# Side-chain replacements in a nanobody against phosphoheptose isomerase

Target, phosphoheptose isomerase: MKYVVDIDGTICFPGEGDAVYTHARPREDRIRRINQLYIEGNEVIYLTSRGMGRYNNDRQKAHDEFYEFTKKQLCEWGCMFDALYLGKPSGDIYIDDKGVSDHEFFN

Starting nanobody, numbered sequentially along the chain: EVQLVESGGGLVQAGGSLRLSCAASGFTFSDYNMGWYRQAPGKQRVVVASINRRSFGYYPDSVKGRFTISRDNAKNTVYLQMNSLKPEDTAVYYCAKVSFRGTRIEHHWGQGTQVTVSS

This is the structural model for those sequences.
């Protein structure tokens, strides 16, 4: 099965203010559960809106600024995944027939 | 050049144990996730253990409790301890380095070592 997983608020607690990404704290129990999906043969893709609000939804600028940092951070947290994509449109609500909230999935 | 050399395979009776080793060179070993995969004749290569750079090991249910992955970053070596071996564990076992090509992972494989479990 293919899982597309958000980062901030989902597998980590965001930092405050200007340190929203640099001081994010990993949710280790959630990361371990996603890693177990990966090891069971599922495809795990992280998709994040990091940088999209700052760059008015310019996907290339968000990628250029935050991709390498985000990849390094996921690796330092011990995340196992098949791919990482930035460029998720920033929004308040995502409506999707395949969507599940983090609260519903992890609880 | 990335090189992964497996050793420690062989013939063992069911219920027995083997310890596989994978000597790695050509990259900064401690920066990468490593894994052990196996391939039985006519089947796809599948993961049996993965270890992240924090040395935390993950296992599919089929081997959990019987197999243990570990790493020694000082020796650039990853290990697979296999206990309570069953005939269905018979396969070629491959060491893997997990890295990225662009936004997706790719694997670099060793040559493999044969494990045969007789009943």
């Amino acid at each position: 099965m293919k899982y597309v997983v958000d980062i901030d608020g989902t597998i980590c607690f965001p930092g405050e203010g200007d340190a929203v990404y640099t001081h994010a704290r990993p949710r280790e129990d959630r990361i371990r559960r996603i890693n177990q999906l990966y090891i069971e043969g599922n495809e795990v893709i992280y998709l994040t809106s990091r940088g999209m609000g700052r760059y008015n939804n310019d996907r290339q600028k968000a990628h250029d600024e935050f991709y390498e940092f985000t990849k390094k951070q996921l690796c330092e947290w011990g995340c196992m995944f098949d791919a990482l994509y930035l460029g998720k449109p920033s929004g308040d609500i995502y409506i999707d027939d395949k969507g599940v909230s983090d609260h519903e999935f992890f609880n | 050049e990335v090189q992964l050399v497996e050793s420690g395979g062989g013939l063992v009776q069911a219920g027995g144990s083997l310890r596989l080793s994978c000597a790695a060179s050509g990259f900064t070993f401690s920066d990468y996730n490593m894994g052990w995969y196996r391939q039985a004749p006519g089947k796809q290569r599948v993961v049996v253990a993965s270890i992240n750079r924090r040395s935390f090991g993950y296992y599919p249910d089929s081997v959990k409790g019987r197999f243990t992955i570990s790493r020694d970053n000082a020796k650039n070596t990853v290990y697979l301890q296999m206990n309570s071996l069953k005939p269905e564990d018979t396969a070629v076992y491959y060491c893997a380095k997990v890295s990225f090509r662009g936004t997706r992972i790719e694997h670099h494989w060793g040559q493999g070592t044969q494990v045969t479990v007789s009943s």

All structures here, and all gains, losses and ties in binding, were computed rather than measured.

## 1. Y58F

The binder's Y58, in CDR2, lay against target residues R32, N35, I39 and M80 and hydrogen-bonded to N35. Variant Y58F showed a large loss in predicted affinity. It could not be placed reliably on the target, so the contacts did not explain why removing a hydroxyl cost so much. The starting sequence remained the working design.

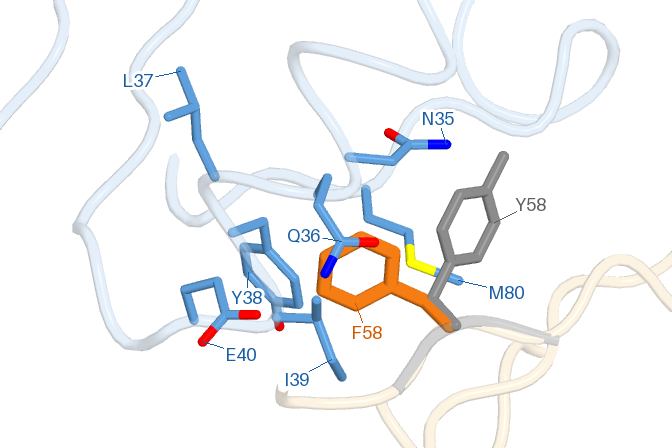
Y58F laid onto the earlier pose, with the old side chain gray, the new one orange, and target N35, Q36, I39 and M80 among the blue residues. Throughout, dashed lines are the polar contacts of just the one model drawn; the description keeps to bonds found in a majority of the models.

## 2. R53G

R53, also in CDR2, rested against the target's C75. With R53G present, the binder's modelled hold loosened sharply, and arginine stayed. Again no dependable complex emerged. Glycine has no side chain and makes a loop more flexible, and either effect may have hurt.

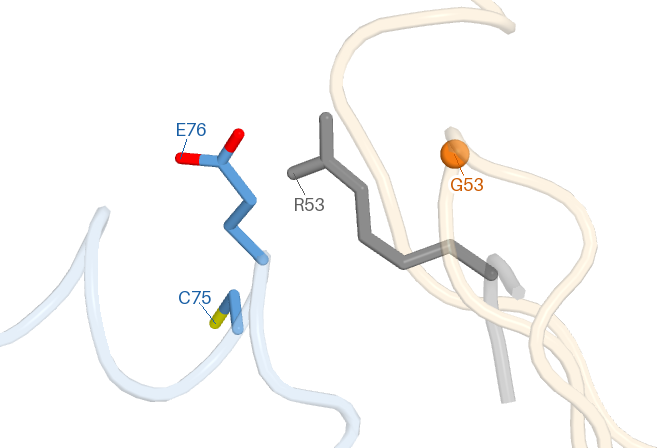
R53G beside target C75 and E76.

## 3. R53L/I105A

This variant changed R53, the neighbor of target C75, along with CDR3 residue I105, which touched target Y38 and D82 and shared a backbone hydrogen bond with D82. Given R53L/I105A, the binder was predicted to bind better, and both replacements entered the working design.

L53 still met C75, while A105 kept the D82 interactions but no longer reached Y38. Leucine may suit a nonpolar cysteine better than charged arginine does, although neither replacement could be credited alone.

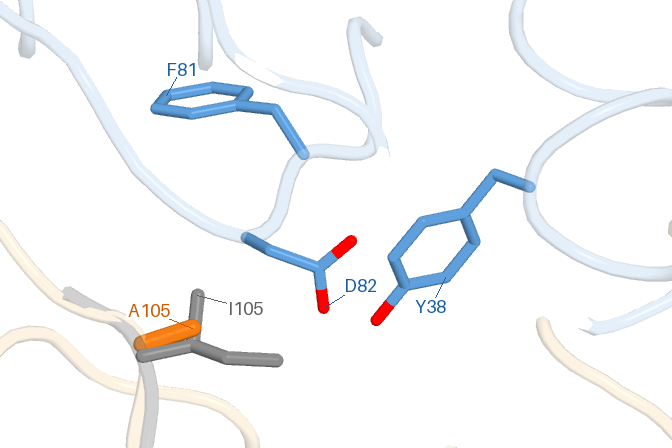
I105A with target Y38, F81 and D82.

## 4. T103Q

In CDR3, T103 contacted target Y67 and Y85, and its backbone hydrogen-bonded to that of L84, in a target strand. Computed binding by the T103Q variant surpassed that of the working design, so it was carried forward.

Q103 preserved those interactions and also reached target H63. The longer side chain probably bridged to this helix residue while leaving the backbone pairing undisturbed.

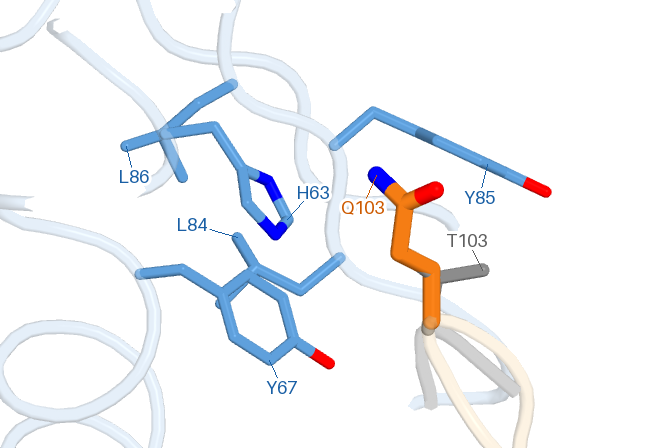
T103Q among target H63, Y67, L84 and Y85.

## 5. N52T

N52 in CDR2 hydrogen-bonded to the backbone of target G78 and sat against G78 and M80. The binder with N52T was expected to bind less avidly than the working design and was set aside.

T52 touched G78 without the hydrogen bond, and binder R54 lost its packing on target W77 and G78. New contacts, from binder N33 to the target's C79 backbone and binder L53 to target E76, apparently did not compensate. Branched threonine likely could not reproduce the amide's geometry.

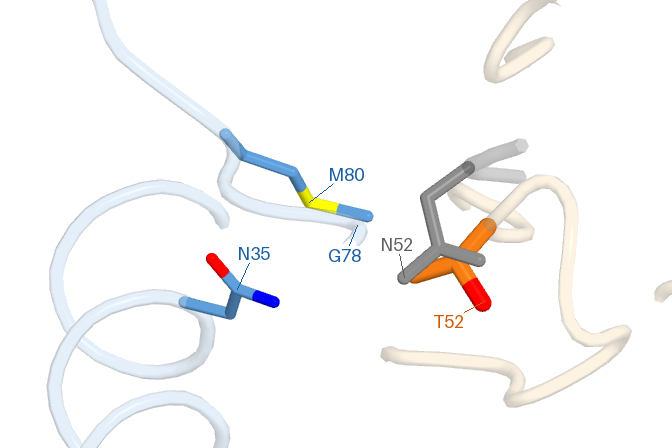
N52T near target N35, G78 and M80.

## 6. I51M/Q103H

I51 in CDR2 only grazed target M80, whereas Q103 engaged target H63, Y67, L84 and Y85. Variant I51M/Q103H registered a loss in computed affinity and was not kept.

M51 remained marginal. H103 bonded to the L84 backbone and touched Y85 but gave up H63 and Y67, and binder R104 lost a hydrogen bond to Y85. The stiffer histidine was a plausible cause, though methionine may have contributed.

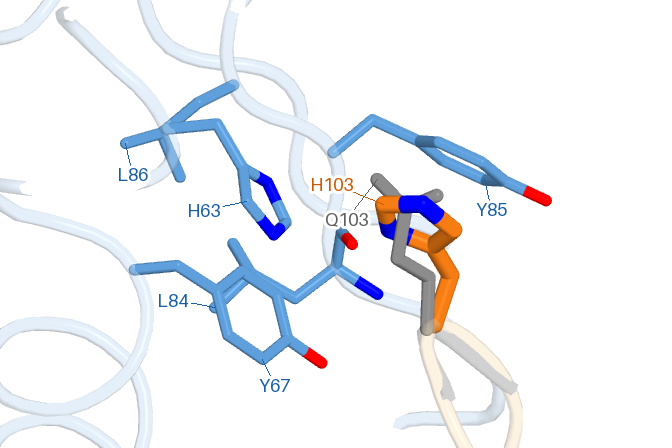
Q103H with target H63, Y67, L84 and Y85.

## 7. L53A

The binder's L53 leaned on C75 in a target helix. Once L53A was introduced, the predicted grip weakened, so leucine stayed.

A53 scarcely reached C75, and binder R54 lost contact with target G78, although binder N33 gained its bond to the target's C79 backbone. A methyl group was probably too small to cover this patch.

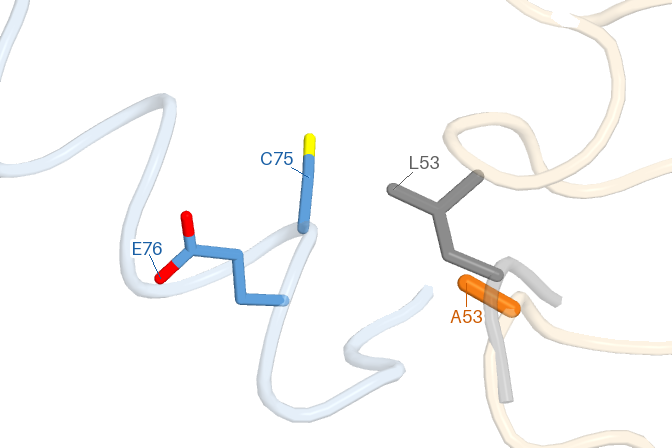
L53A next to target C75 and E76.

## 8. Y58M

The binder's Y58 spanned target R32, N35, I39 and M80, with a hydrogen bond to N35. Given Y58M, the binder was predicted to bind far worse, and the replacement was dropped.

M58 retained packing on N35, I39 and M80 but lost R32 and the hydrogen bond, while binder N52 parted from M80. A flexible chain seemed a poor substitute for the flat ring.

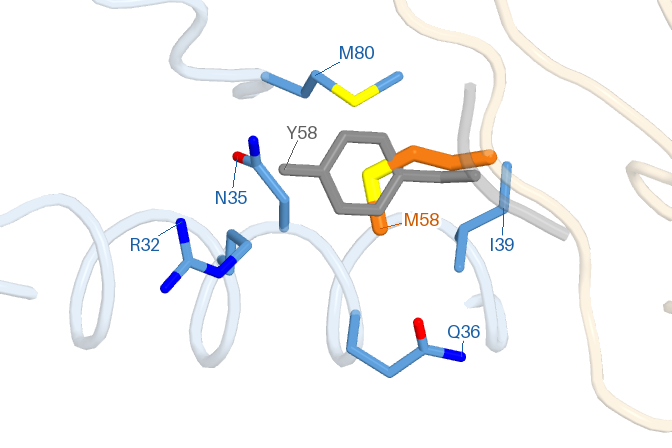
Y58M among target R32, N35, I39 and M80.

## 9. L53S

L53S put a small polar residue where the binder's leucine met target C75. Modelled binding by this variant trailed far behind that of the working design, which stood unchanged.

S53 hydrogen-bonded to the C75 backbone and binder N33 to that of target C79, while binder R54 lost target G78. Polar groups must give up water to pair, so the new bonds likely repaid little of the lost nonpolar packing.

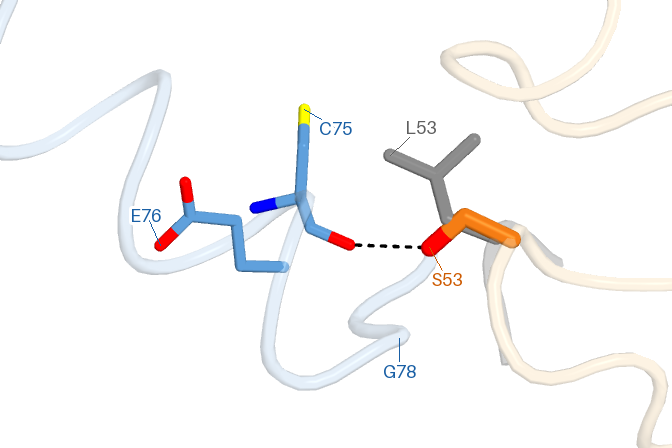
L53S with target C75, E76 and G78.

## 10. F56M/R104K

F56 in CDR2 lay against target R32. R104 in CDR3 formed a salt bridge with target E43, touched A83 and hydrogen-bonded to Y85. The binder with F56M/R104K was expected to bind about as avidly as the working design, and neither replacement was adopted.

M56 merely brushed target M80, and K104 only skimmed target D82, A83 and Y85. The contacts did not explain the tie: the lost interactions may have been worth little, or the replacements may have offset each other.

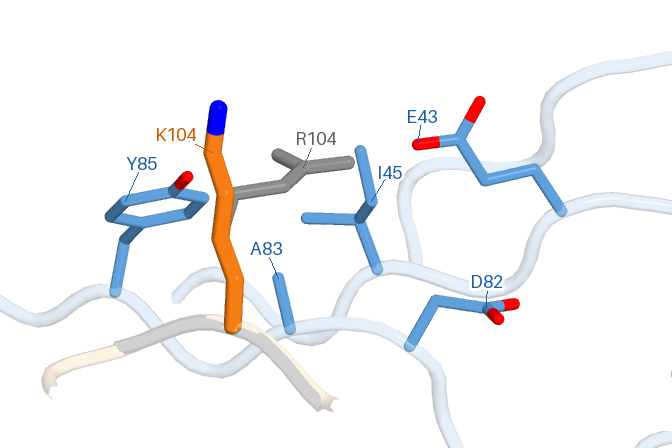
R104K near target E43, D82, A83 and Y85.

## 11. F56E

Here the binder's F56, whose ring contacted target R32, was changed alone. Variant F56E produced a gain in predicted affinity and became the working design.

E56 made only a glancing contact with target M80, so direct contacts did not account for the gain. A negative charge near R32 may have helped through longer-range attraction, but no salt bridge appeared.

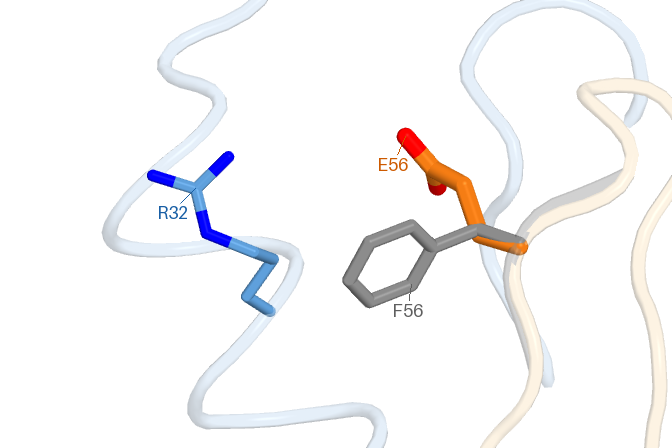
F56E beside target R32.

## 12. Y58T

Y58T shortened the binder residue that covered target R32, N35, I39 and M80. With threonine there, the computed hold slackened, and tyrosine was retained.

T58 touched target Q36, I39 and M80, and binder N33 bonded to the target's C79 backbone. The R32 and N35 interactions were gone, suggesting that threonine covered this helix less effectively than a ring. The contacts left unclear why methionine had cost more.

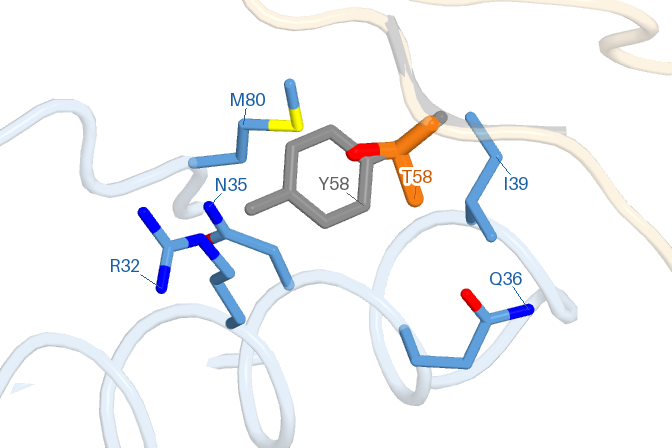
Y58T with target R32, N35, Q36, I39 and M80.

## 13. R54S

R54 in CDR2 made a salt bridge with target E28, hydrogen-bonded to the E76 backbone and lay along W77 and G78. Given R54S, the binder was predicted to bind worse, so arginine remained.

S54 kept only a faint contact with E76. Serine presumably lacked both the charge to pair with E28 and the length to cover W77.

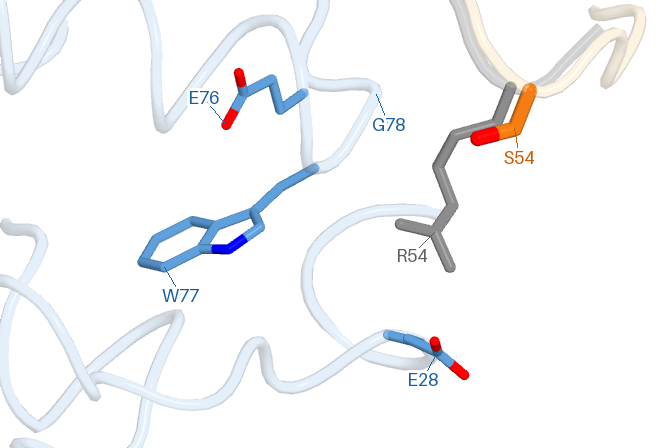
R54S near target E28, E76, W77 and G78.

## 14. Y58F

Y58F was now made in the current working design, where Y58 still contacted target R32, N35, I39 and M80 and bonded to N35. Predicted binding by the variant resembled that of the working design, which kept tyrosine.

F58 preserved all the packing and lost only the hydrogen bond, suggesting that the ring did most of the work here. The same replacement had been very costly in the starting sequence, so tolerance may depend on the rest of the binder.

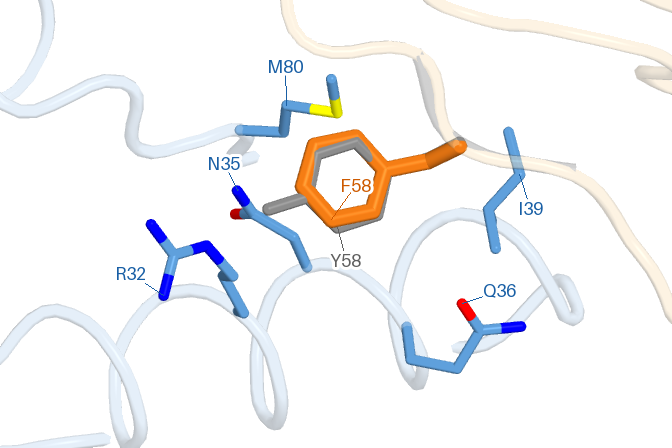
Y58F among target R32, N35, I39 and M80.

## 15. R104P

The binder's R104 engaged target E43, A83 and Y85, and both its neighbors paired with the target's backbone. The binder with R104P was expected to bind far less avidly than the working design and was discarded.

P104 had no lasting target contact, and binder Q103 lost target H63, Y67 and its backbone bond to L84. Proline restricts backbone shape and probably distorted this stretch, which would explain why the lysine-containing variant had fared better.

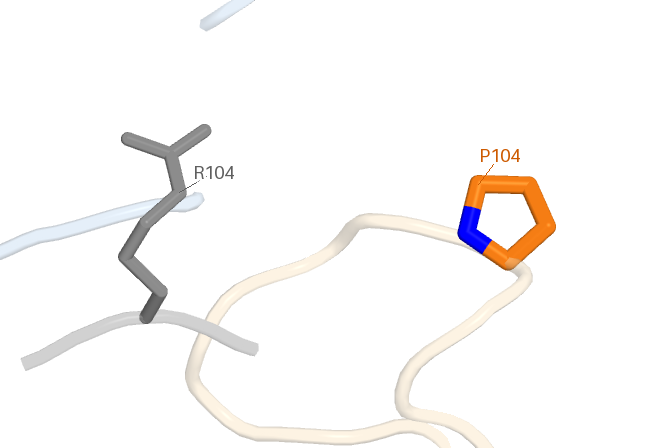
R104P, with the old binder laid onto the new pose and no target residue close enough to draw.

## 16. N52D/G102N

The binder's N52 touched target G78 and M80 and bonded to the G78 backbone, while G102 in CDR3 hydrogen-bonded through its backbone to target Y67. Variant N52D/G102N suffered a large loss in modelled affinity and went no further.

D52 kept only the G78 packing, and N102 made no stable contact. Binder R54 lost target W77, although binder N33 and E56 picked up target C79 and R32, respectively. Aspartate lacks the amide's hydrogen-bond donor, and the CDR3 loop may need glycine's flexibility; either could have been responsible.

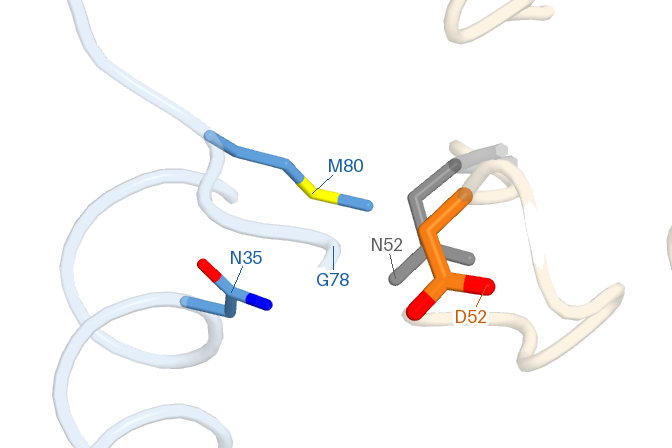
N52D beside target N35, G78 and M80.

## 17. L53I/R54G

The binder's L53 touched target C75, and R54 reached target E28, E76, W77 and G78. With L53I/R54G in place, the predicted hold loosened, and the pair was rejected.

I53 contacted C75 and E76, but G54 had no steady partner. Binder N33 gained its bond to target C79, while binder N52 lost target M80. Losing arginine was the likelier cause, given the R54S result, but isoleucine was not tested alone.

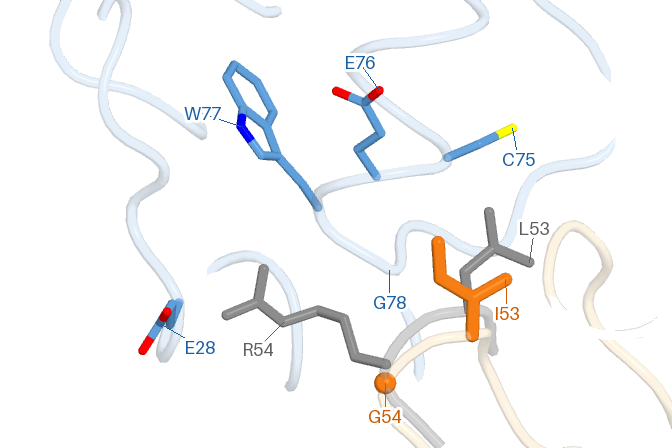
L53I/R54G with target E28, C75, E76, W77 and G78.

## 18. Y59L

Y59 in CDR2 used its backbone to hydrogen-bond to target Q36. Given Y59L, the binder was expected to bind much as before, and the working design was left alone.

L59 made the same bond. Because the interaction ran through the main chain, the side chain's identity probably mattered little.

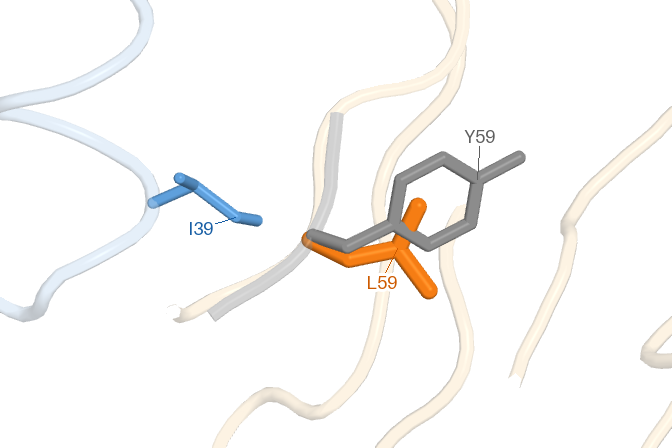
Y59L near target I39.

## 19. N52M

N52M replaced the binder amide that bonded to the target's G78 backbone and nestled against G78 and M80. Computed binding by this variant fell far short of the working design's, so asparagine stayed.

M52 still touched both residues but made no hydrogen bond. As the threonine and aspartate variants had also lost that bond, packing alone appeared insufficient here.

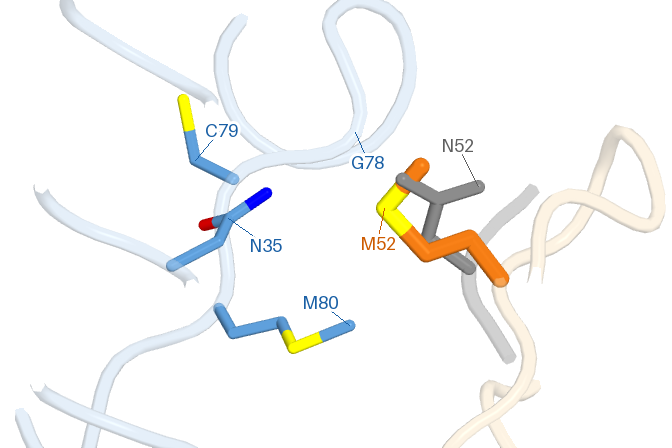
N52M among target N35, G78, C79 and M80.

## The final design

The best design overall carried R53L/F56E/T103Q/I105A. It was predicted to bind far better than the start, and its interface was modelled with confidence.

Final sequence: EVQLVESGGGLVQAGGSLRLSCAASGFTFSDYNMGWYRQAPGKQRVVVASINLRSEGYYPDSVKGRFTISRDNAKNTVYLQMNSLKPEDTAVYYCAKVSFRGQRAEHHWGQGTQVTVSS

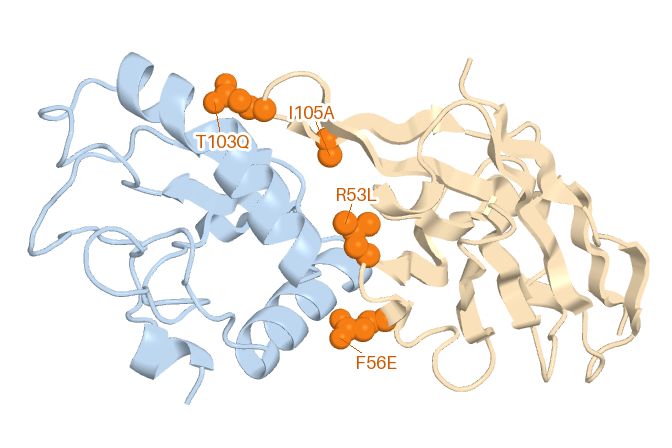
The final complex, with the target pale blue, the binder pale orange and the side chains that differ from the start as orange spheres.

## What this target wants from a binder

In CDR2, the predictions favored asparagine at 52 to bond with the target's G78 backbone, a sizeable nonpolar residue such as leucine at 53 against target C75, and arginine at 54 to reach target E28 and W77. Position 58 did best with an aromatic ring across target R32, N35, I39 and M80, tyrosine being the safer choice. Glutamate was preferred to phenylalanine at 56, and position 59 tolerated leucine.

In CDR3, they favored backbone pairing of positions 103 and 105 with target L84 and D82, with glutamine at 103 extending to target H63. Alanine at 105 and lysine at 104 appeared acceptable, though each was seen only alongside another replacement.

The predictions argued against very small residues at 53 or 54, nonaromatic residues at 58, proline at 104 and loss of the amide at 52. Extra hydrogen bonds did not rescue the variants that gained them while giving up established contacts.